Editing an antibody Fv against an ExsA-like regulatory domain

This site on the ExsA-like N-terminal regulatory domain-containing protein from Pseudomonadota posed a mixed chemical problem. Its strands and loops set hydrophobic and aromatic side chains beside charged ones, so a binder had to cover greasy surface without stranding polar groups. Nothing was assayed: all structures and effects on binding were model predictions.

Target sequence: MAMTLEVLPAALYSMRNVKPVLADDGSSILHKTLETNLENKAIYIATPLIVYIKQGKQIIRDYDRVANVVDENHLIFLSKGVYTVSDYVTGSDIFEAVLLFFDDKLIAK

Starting Fv: VH: EVQLQQSGPELVKPGASVKISCKASGYDFTEFNMNWMKQSPEKSLEWIGEIDPKDGETTDNQKFKAKATLTVDKSSSTAYMQLKSLTSEDSAVYYCARWLFDYWGQGTSVTVSS VL: DIVLTQSPASLAVSLGQRATISCRASESSAHKDVIVIQWYQQKPGQPPKVLIYANDKLKSGVPARFSGSGSGTDFSLNIHPVEEDDIAMYFCQQLTQPPYTFGGGTKLEIK

Folding the sequences together gives this model.
Amino acid sequence: MAMTLEVLPAALYSMRNVKPVLADDGSSILHKTLETNLENKAIYIATPLIVYIKQGKQIIRDYDRVANVVDENHLIFLSKGVYTVSDYVTGSDIFEAVLLFFDDKLIAK
Amino acid sequence: EVQLQQSGPELVKPGASVKISCKASGYDFTEFNMNWMKQSPEKSLEWIGEIDPKDGETTDNQKFKAKATLTVDKSSSTAYMQLKSLTSEDSAVYYCARWLFDYWGQGTSVTVSS
Amino acid sequence: DIVLTQSPASLAVSLGQRATISCRASESSAHKDVIVIQWYQQKPGQPPKVLIYANDKLKSGVPARFSGSGSGTDFSLNIHPVEEDDIAMYFCQQLTQPPYTFGGGTKLEIK
Repeated sequence: MAMTLEVLPAALYSMRNVKPVLADDGSSILHKTLETNLENKAIYIATPLIVYIKQGKQIIRDYDRVANVVDENHLIFLSKGVYTVSDYVTGSDIFEAVLLFFDDKLIAK
Repeated sequence: EVQLQQSGPELVKPGASVKISCKASGYDFTEFNMNWMKQSPEKSLEWIGEIDPKDGETTDNQKFKAKATLTVDKSSSTAYMQLKSLTSEDSAVYYCARWLFDYWGQGTSVTVSS
Repeated sequence: DIVLTQSPASLAVSLGQRATISCRASESSAHKDVIVIQWYQQKPGQPPKVLIYANDKLKSGVPARFSGSGSGTDFSLNIHPVEEDDIAMYFCQQLTQPPYTFGGGTKLEIK
């Protein structure tokens, strides 16, 4: 399978496992679920993002391969950039996360 | 430490074929597509194509589809590029690089002369 | 194919001054004109080395006098202040969609 660089948030709106919760000018809240693991997906984050892990675990690596582990009930802030994401189902159920995308102007305020 | 070690320089005659190797170490070879680039002496870099090491599936630049064949050997963590029907226009340095282009091989010089 | 037009082809700059290299992309058809640019330095006999990724992010270990900027289809690499070690070729590349095309390159010299 060819590896591509998925551009977020735009690519998420077409995914079956991602549901919009709320959208506003320059901001959006998306709900993502997986029933199987996702490993080593390269992404470009075009708009700053907060990821909250409701169920499961996420490992996020930056371009220099420095890993950040985000466990259940924790969050991480990601600025614009390129990352590799792995989402893991724990406890045999699902991976579940909420993604909050922001306009740069909103973060400054 | 990630390393991509390419095979040595090639001096070949027109019409011949060459096979360039790129041996990966320091990471899981199957987690990254391998990319190949051509750099001619006075020109920019050109992307030739990529290969998925898990299943051997390729995505090729149409310009190079008839010239280059990409393969992998998972057991040796090695990617290969075969160039066929060589002409002087194929004289260049060829690079492998893993996806996101963060690590490159040292380059393999191919010289086609009569 | 996304075509990258890099300019100038050659640039001579005094030590301590600013060098600016431009990379302009043809429109992308895949992601509503979101273009992801990576910048490289290449010295003779060496492979390209990443300087800037994700349009404007500095690769670890690269001096802070290198910076990237731009959006849409117009991107720039800036070097300030220019040092002797910066004599090299510079390339942009788009990672948005295959074929992952490169700019034509810019040769930087010290005058």

Numbering runs sequentially along each chain rather than by an antibody scheme. Binder residues are marked VH or VL, and unmarked residues belong to the target. Each variant was made from the incumbent, the best design at that point, and compared with it.

1. The variant with VH E57Q, VH F101L and VL Y53L was predicted to lose much affinity. Framework VL Tyr53 had rested against Tyr63, while VH Glu57 and VH Phe101 only grazed the target. Removing an aromatic partner for Tyr63 was a plausible cause, but the variant could not be placed reliably.

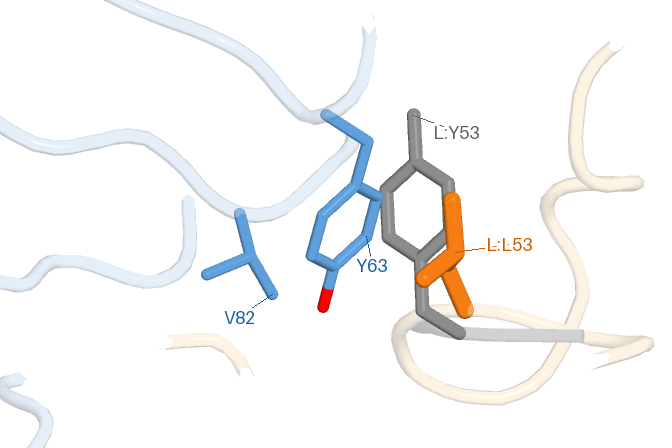
VL Y53L near Tyr63 and Val82, with the old side chain gray, the new one orange and target residues blue. Dashes in these pictures mark polar contacts in a single prediction; the text goes by what most predictions agree on, which may be fewer bonds.

2. With VH F32L, VH W99Y and VL Y100H, the Fv was a better predicted binder and became the incumbent. In CDR-H3, VH Trp99 had covered Met3, Thr4 and Leu5; tyrosine instead met Thr84 and hydrogen-bonded to the Asn40 backbone. VL His100 kept its predecessor's bond to the Met3 backbone and added packing there, while VH Leu32 still lay against Arg65. No edit could be credited alone.

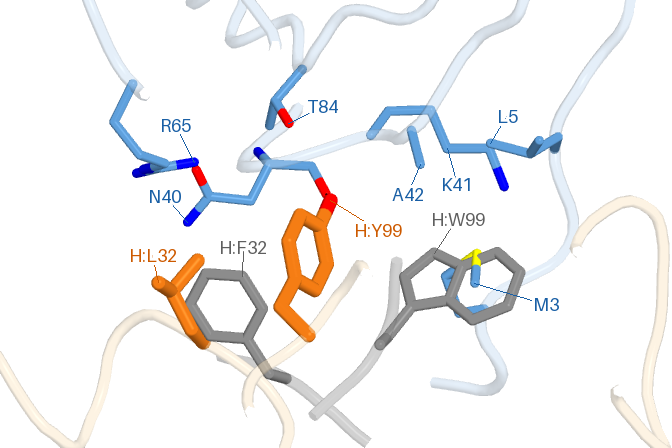
VH W99Y and F32L with Met3, Leu5, Asn40, Arg65 and Thr84.

3. After VH Y99S and VL P99T, binding was expected to increase, and both edits were carried forward. Serine gave up the tyrosine's contacts and only brushed Met3, and neither residue at VL 99 held a steady contact. However, VH Asp52 regained a bond to the Met1 backbone and VH Leu100 returned to Val82, suggesting that less bulk let neighbors settle.

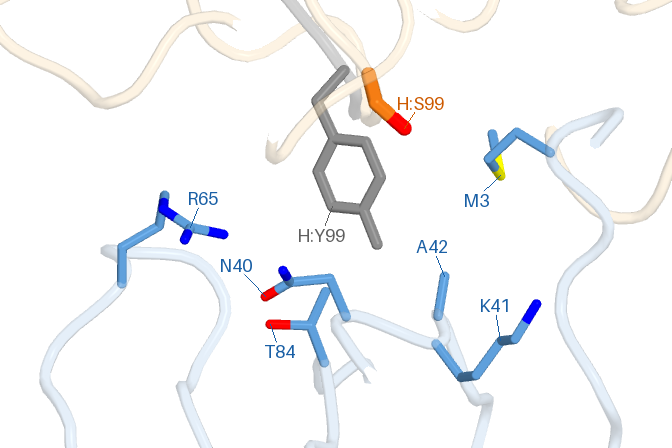
VH Y99S with Met3, Asn40, Arg65 and Thr84.

4. The modelled effect of VH E31D, VH L100N and VL Y53V was to reduce binding sharply. VH Glu31 had formed a salt bridge with Arg65, VH Leu100 had touched Met3, Tyr63 and Val82, and VL Tyr53 had flanked Tyr63. A shorter acid, a polar amide or the missing ring could each have hurt; no dependable pose emerged to distinguish them.

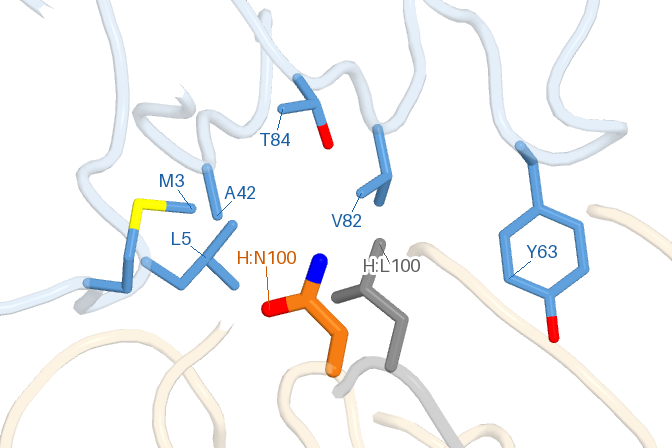
VH L100N with Met3, Leu5, Tyr63 and Val82.

5. The variant combining VL Y53R, S60H and L95V was predicted to lose affinity heavily. It replaced the ring beside Tyr63, the hydroxyl bonded to Asp64 and a leucine skimming Met3 and Leu5. Its placement was too uncertain to reveal new contacts.

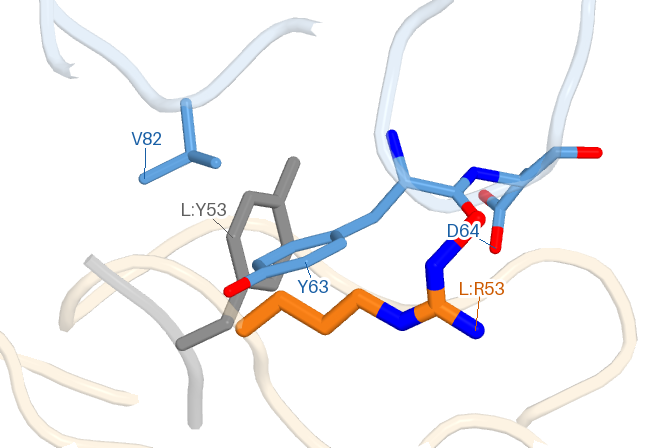
VL Y53R with Tyr63, Asp64 and Val82.

6. The VH L32F and VL Q97K variant was about as good a predicted binder as the incumbent, which stayed. Phenylalanine met Arg65 as leucine had, and lysine packed against Thr4, which glutamine had merely grazed. That gain perhaps offset the loss of the salt bridge from VH Glu31 to Arg65.

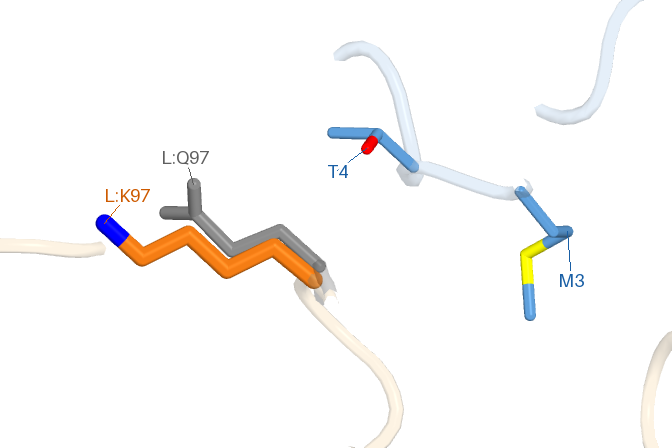
VL Q97K beside Met3 and Thr4.

7. With VH E57N, VL V36T and VL S60R, binding was expected to decrease greatly. In CDR-L1, VL Val36 had spanned Leu5 and Tyr44; the more polar threonine kept only Leu5. VL Arg60 touched Asp64 but formed neither the serine's hydrogen bond nor a salt bridge, despite the complementary charge. VH Asn57 lost a marginal contact with Met1.

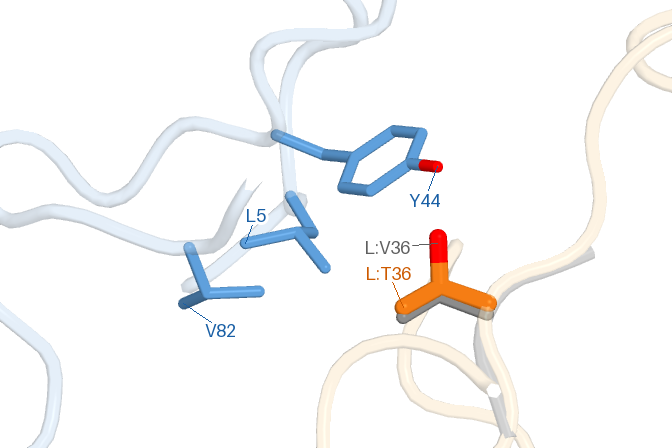
VL V36T with Leu5, Tyr44 and Val82.

8. The computed effect of VL L95Q, T96V and H100V, all in CDR-L3, was to improve binding, making this variant the incumbent. VL Gln95 packed against Leu5 and paired with its backbone, a bond previously made by VL Thr96, while VL Val96 reached the hydrophobic Val7. VL Val100 surrendered the histidine's hold on Met3, but VH Leu32, VH Asn33 and VH Ser99 closed around that residue. A better fit along the target's N-terminal segment may have explained the gain.

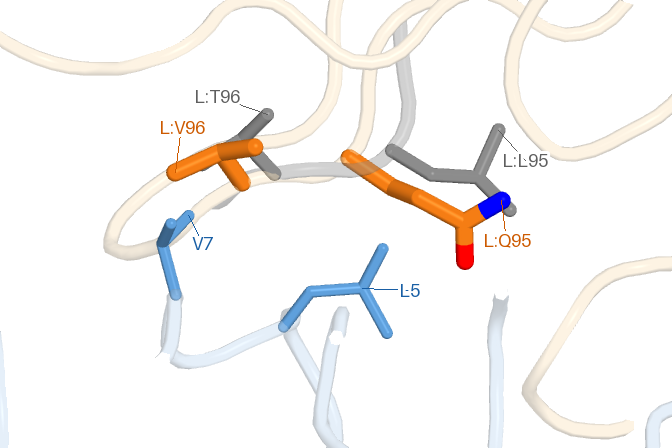
VL T96V and L95Q alongside Leu5 and Val7.

9. The VL T99A and V100P variant was predicted to lose affinity. Both original residues had only brushed Thr4, as proline still did, while alanine made no steady contact. Nearby, VL Gln97 lost its Thr4 packing and backbone bond to Leu5, so proline's rigidity may have distorted the loop.

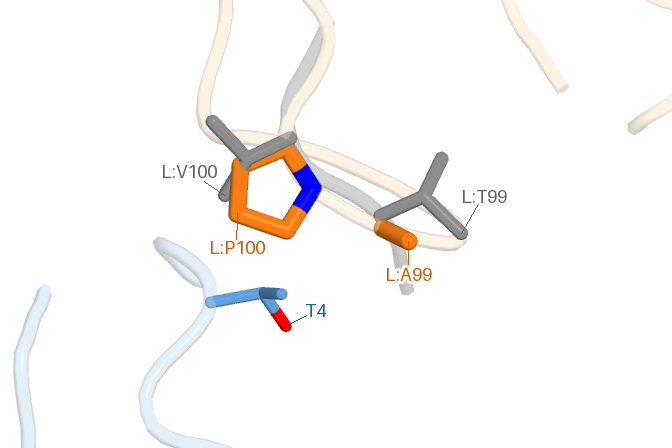
VL V100P and T99A near Thr4.

10. Carrying VH L32D, VL Q95L and VL P98L, the Fv was a worse predicted binder. VH Asp32 formed a salt bridge with Arg65, but VH Glu31 lost its own, and the leucine's Met3 packing disappeared. The new acid apparently just displaced an existing partner. VL Leu95 preserved the Leu5 contacts, and VL 98 remained peripheral.

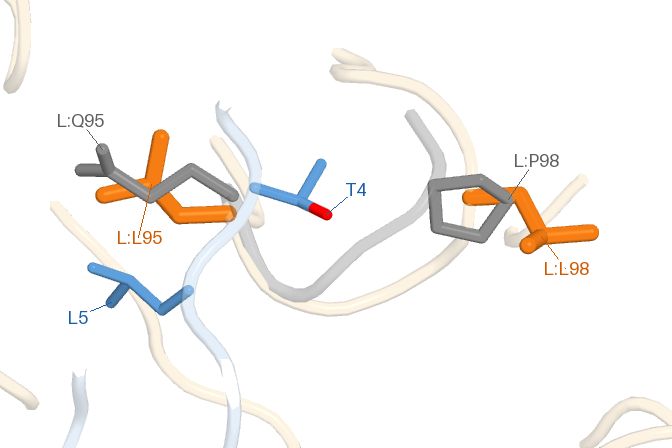
VL Q95L and P98L with Thr4 and Leu5.

11. Following VH L32F, VH D102S and VL V100I, binding was expected to decrease. VH Ser102 stayed against Tyr63 and added a hydrogen bond to Asp64, and VL Ile100 still only skimmed Thr4. VH Phe32, however, left Met3 and Arg65 for Arg61. Losing the VH Glu31 salt bridge and bonds to the Met1 and Leu5 backbones probably outweighed the gain.

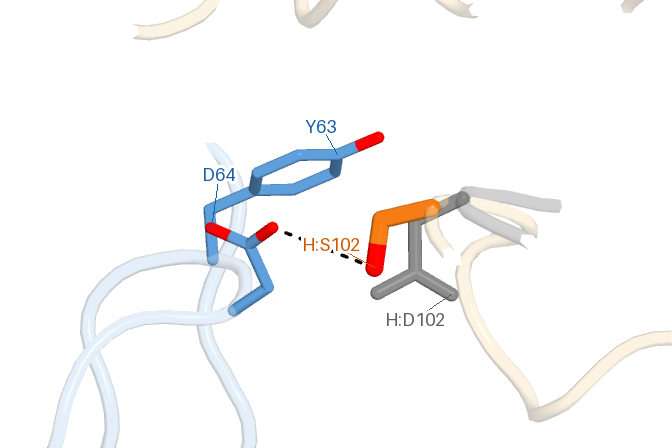
VH D102S beside Tyr63 and Asp64.

12. The predicted effect of VH S99E, VL Y53K and VL S60G was to reduce binding severely. VH Glu99 abandoned Met3, VL Gly60 had no hydroxyl for Asp64, and VH Glu31 lost its bonds to Asn40 and Arg65. VL Lys53 still met Tyr63, though a flexible cation may have replaced the ring poorly. A new salt bridge from VH Lys54 to Glu39 did not compensate.

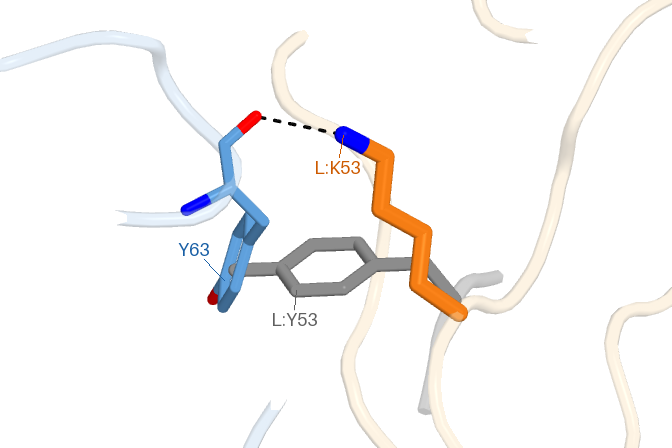
VL Y53K beside Tyr63.

13. The variant with VH L100M, VL S60N and VL V96Y was predicted to lose affinity. Methionine preserved the leucine's contacts and added Leu5, and asparagine still bonded to Asp64. The likelier problem was bulky VL Tyr96, which let go of Val7, while neighboring VL Gln97 stopped packing against Leu5.

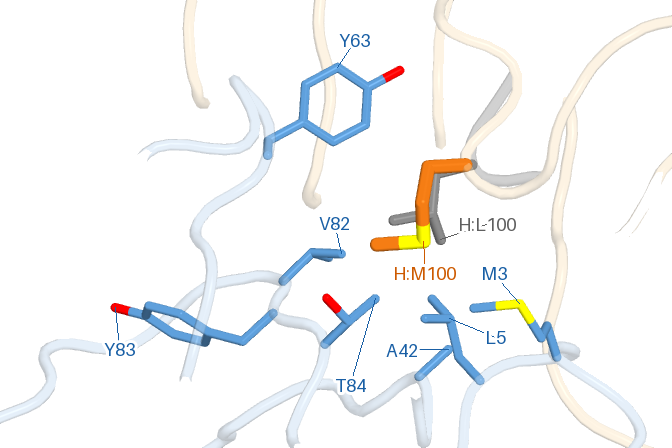
VH L100M with Met3, Leu5, Tyr63 and Val82.

14. With VH S99F, F101M and D102G, the Fv was a far worse predicted binder. VH Phe99 lay against Arg65 and Thr84 instead of Met3, VH Gly102 lost most of the aspartate's contact with Tyr63, and VH 101 remained marginal. VH Leu100 also lost its backbone bond to Tyr63, suggesting that added bulk and a flexible glycine had shifted CDR-H3.

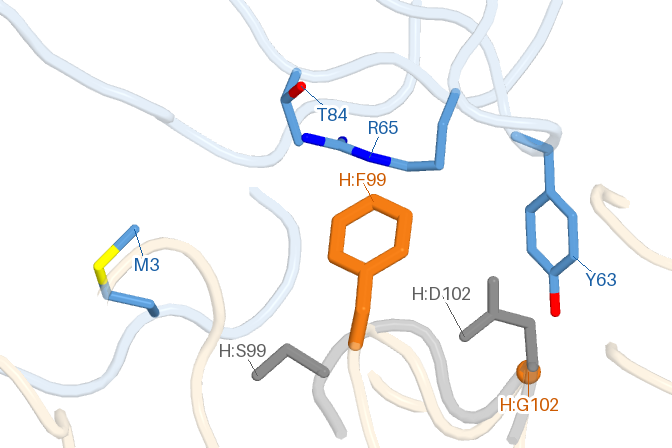
VH S99F and D102G with Met3, Tyr63, Arg65 and Thr84.

15. After VH E57D, VL V34P and VL T99I, binding was expected to stay roughly level, and the incumbent remained. Proline kept the valine's contact with Val7 but lost Tyr44, perhaps balanced by VL Asp33 reaching Val7. The other edited positions stayed at the fringes of Met1 and Thr4.

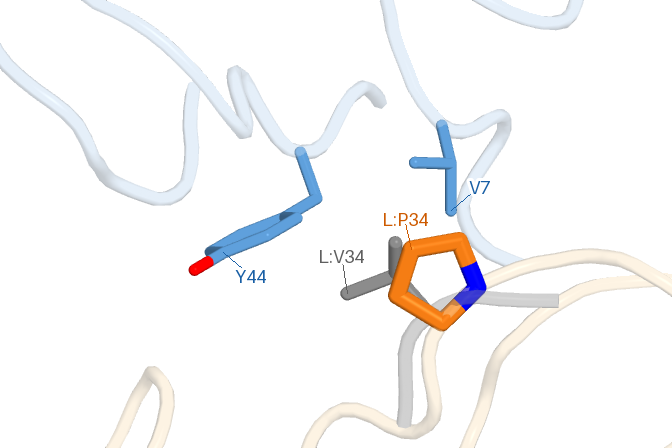
VL V34P with Val7 and Tyr44.

16. The modelled effect of VH L32T and VL P98S was to reduce binding. The smaller threonine lost Met3 and only grazed Arg65, and VH Glu31 lost its salt bridge. Arg65 found new partners in VH Asp102 and the VH Ser99 backbone, and VL Ser98 gained a backbone bond to Thr4, but these apparently could not replace the lost contacts.

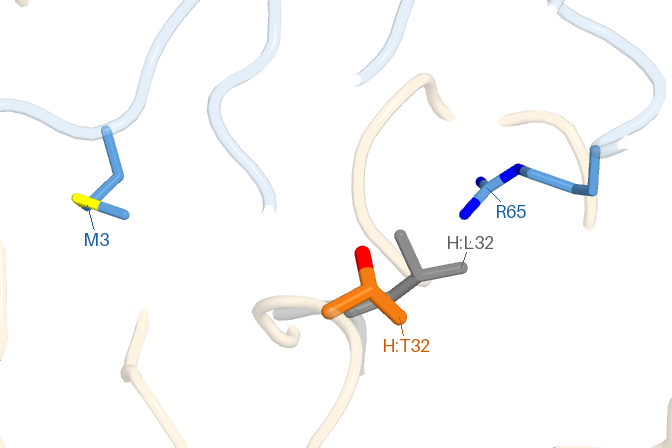
VH L32T with Met3 and Arg65.

The best design was variant 8, predicted to bind far better than the start, with a confidently modelled interface. Its net edits were VH F32L and W99S, and VL L95Q, T96V, P99T and Y100V.

Final Fv: VH: EVQLQQSGPELVKPGASVKISCKASGYDFTELNMNWMKQSPEKSLEWIGEIDPKDGETTDNQKFKAKATLTVDKSSSTAYMQLKSLTSEDSAVYYCARSLFDYWGQGTSVTVSS VL: DIVLTQSPASLAVSLGQRATISCRASESSAHKDVIVIQWYQQKPGQPPKVLIYANDKLKSGVPARFSGSGSGTDFSLNIHPVEEDDIAMYFCQQQVQPTVTFGGGTKLEIK

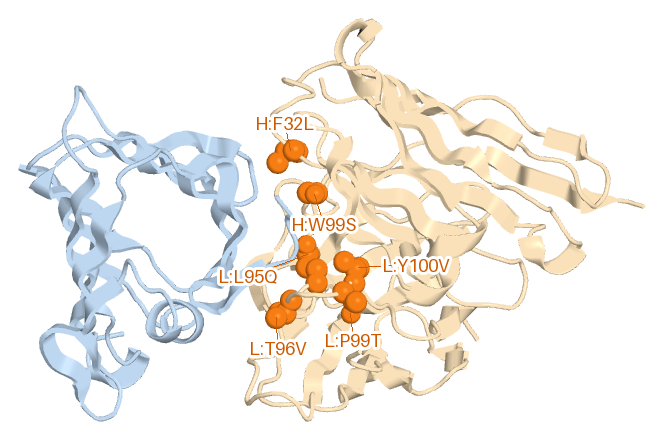
The final complex, with the target pale blue, the binder pale orange and side chains differing from the start as orange spheres.

Because edits always came in groups, preferences at single positions remained inferences. Along the target's N-terminal segment, the predictions favored backbone pairing with Leu5 through VL Gln95 and VL Gln97, compact hydrophobic residues at VL 36 and VL 96 for Leu5, Tyr44 and Val7, and a small serine at VH 99 beside Met3. Polar VH Asn33, VH Glu50 and VH Asp52 satisfied the backbone of Met1 and Met3.

Around Tyr63, the predictions favored an aromatic VL Tyr53, a hydrophobic VH Leu100 and a hydrogen bond from VL Gln38. Asp64 was served by VL Lys59 and the small hydroxyl of VL Ser60, and Arg65 by acidic VH Glu31 with leucine at VH 32. They disfavored replacing VL Tyr53 or VL Ser60, bulk or charge at VH 99, polar residues at VH 32, and adding polar bonds at the cost of established packing.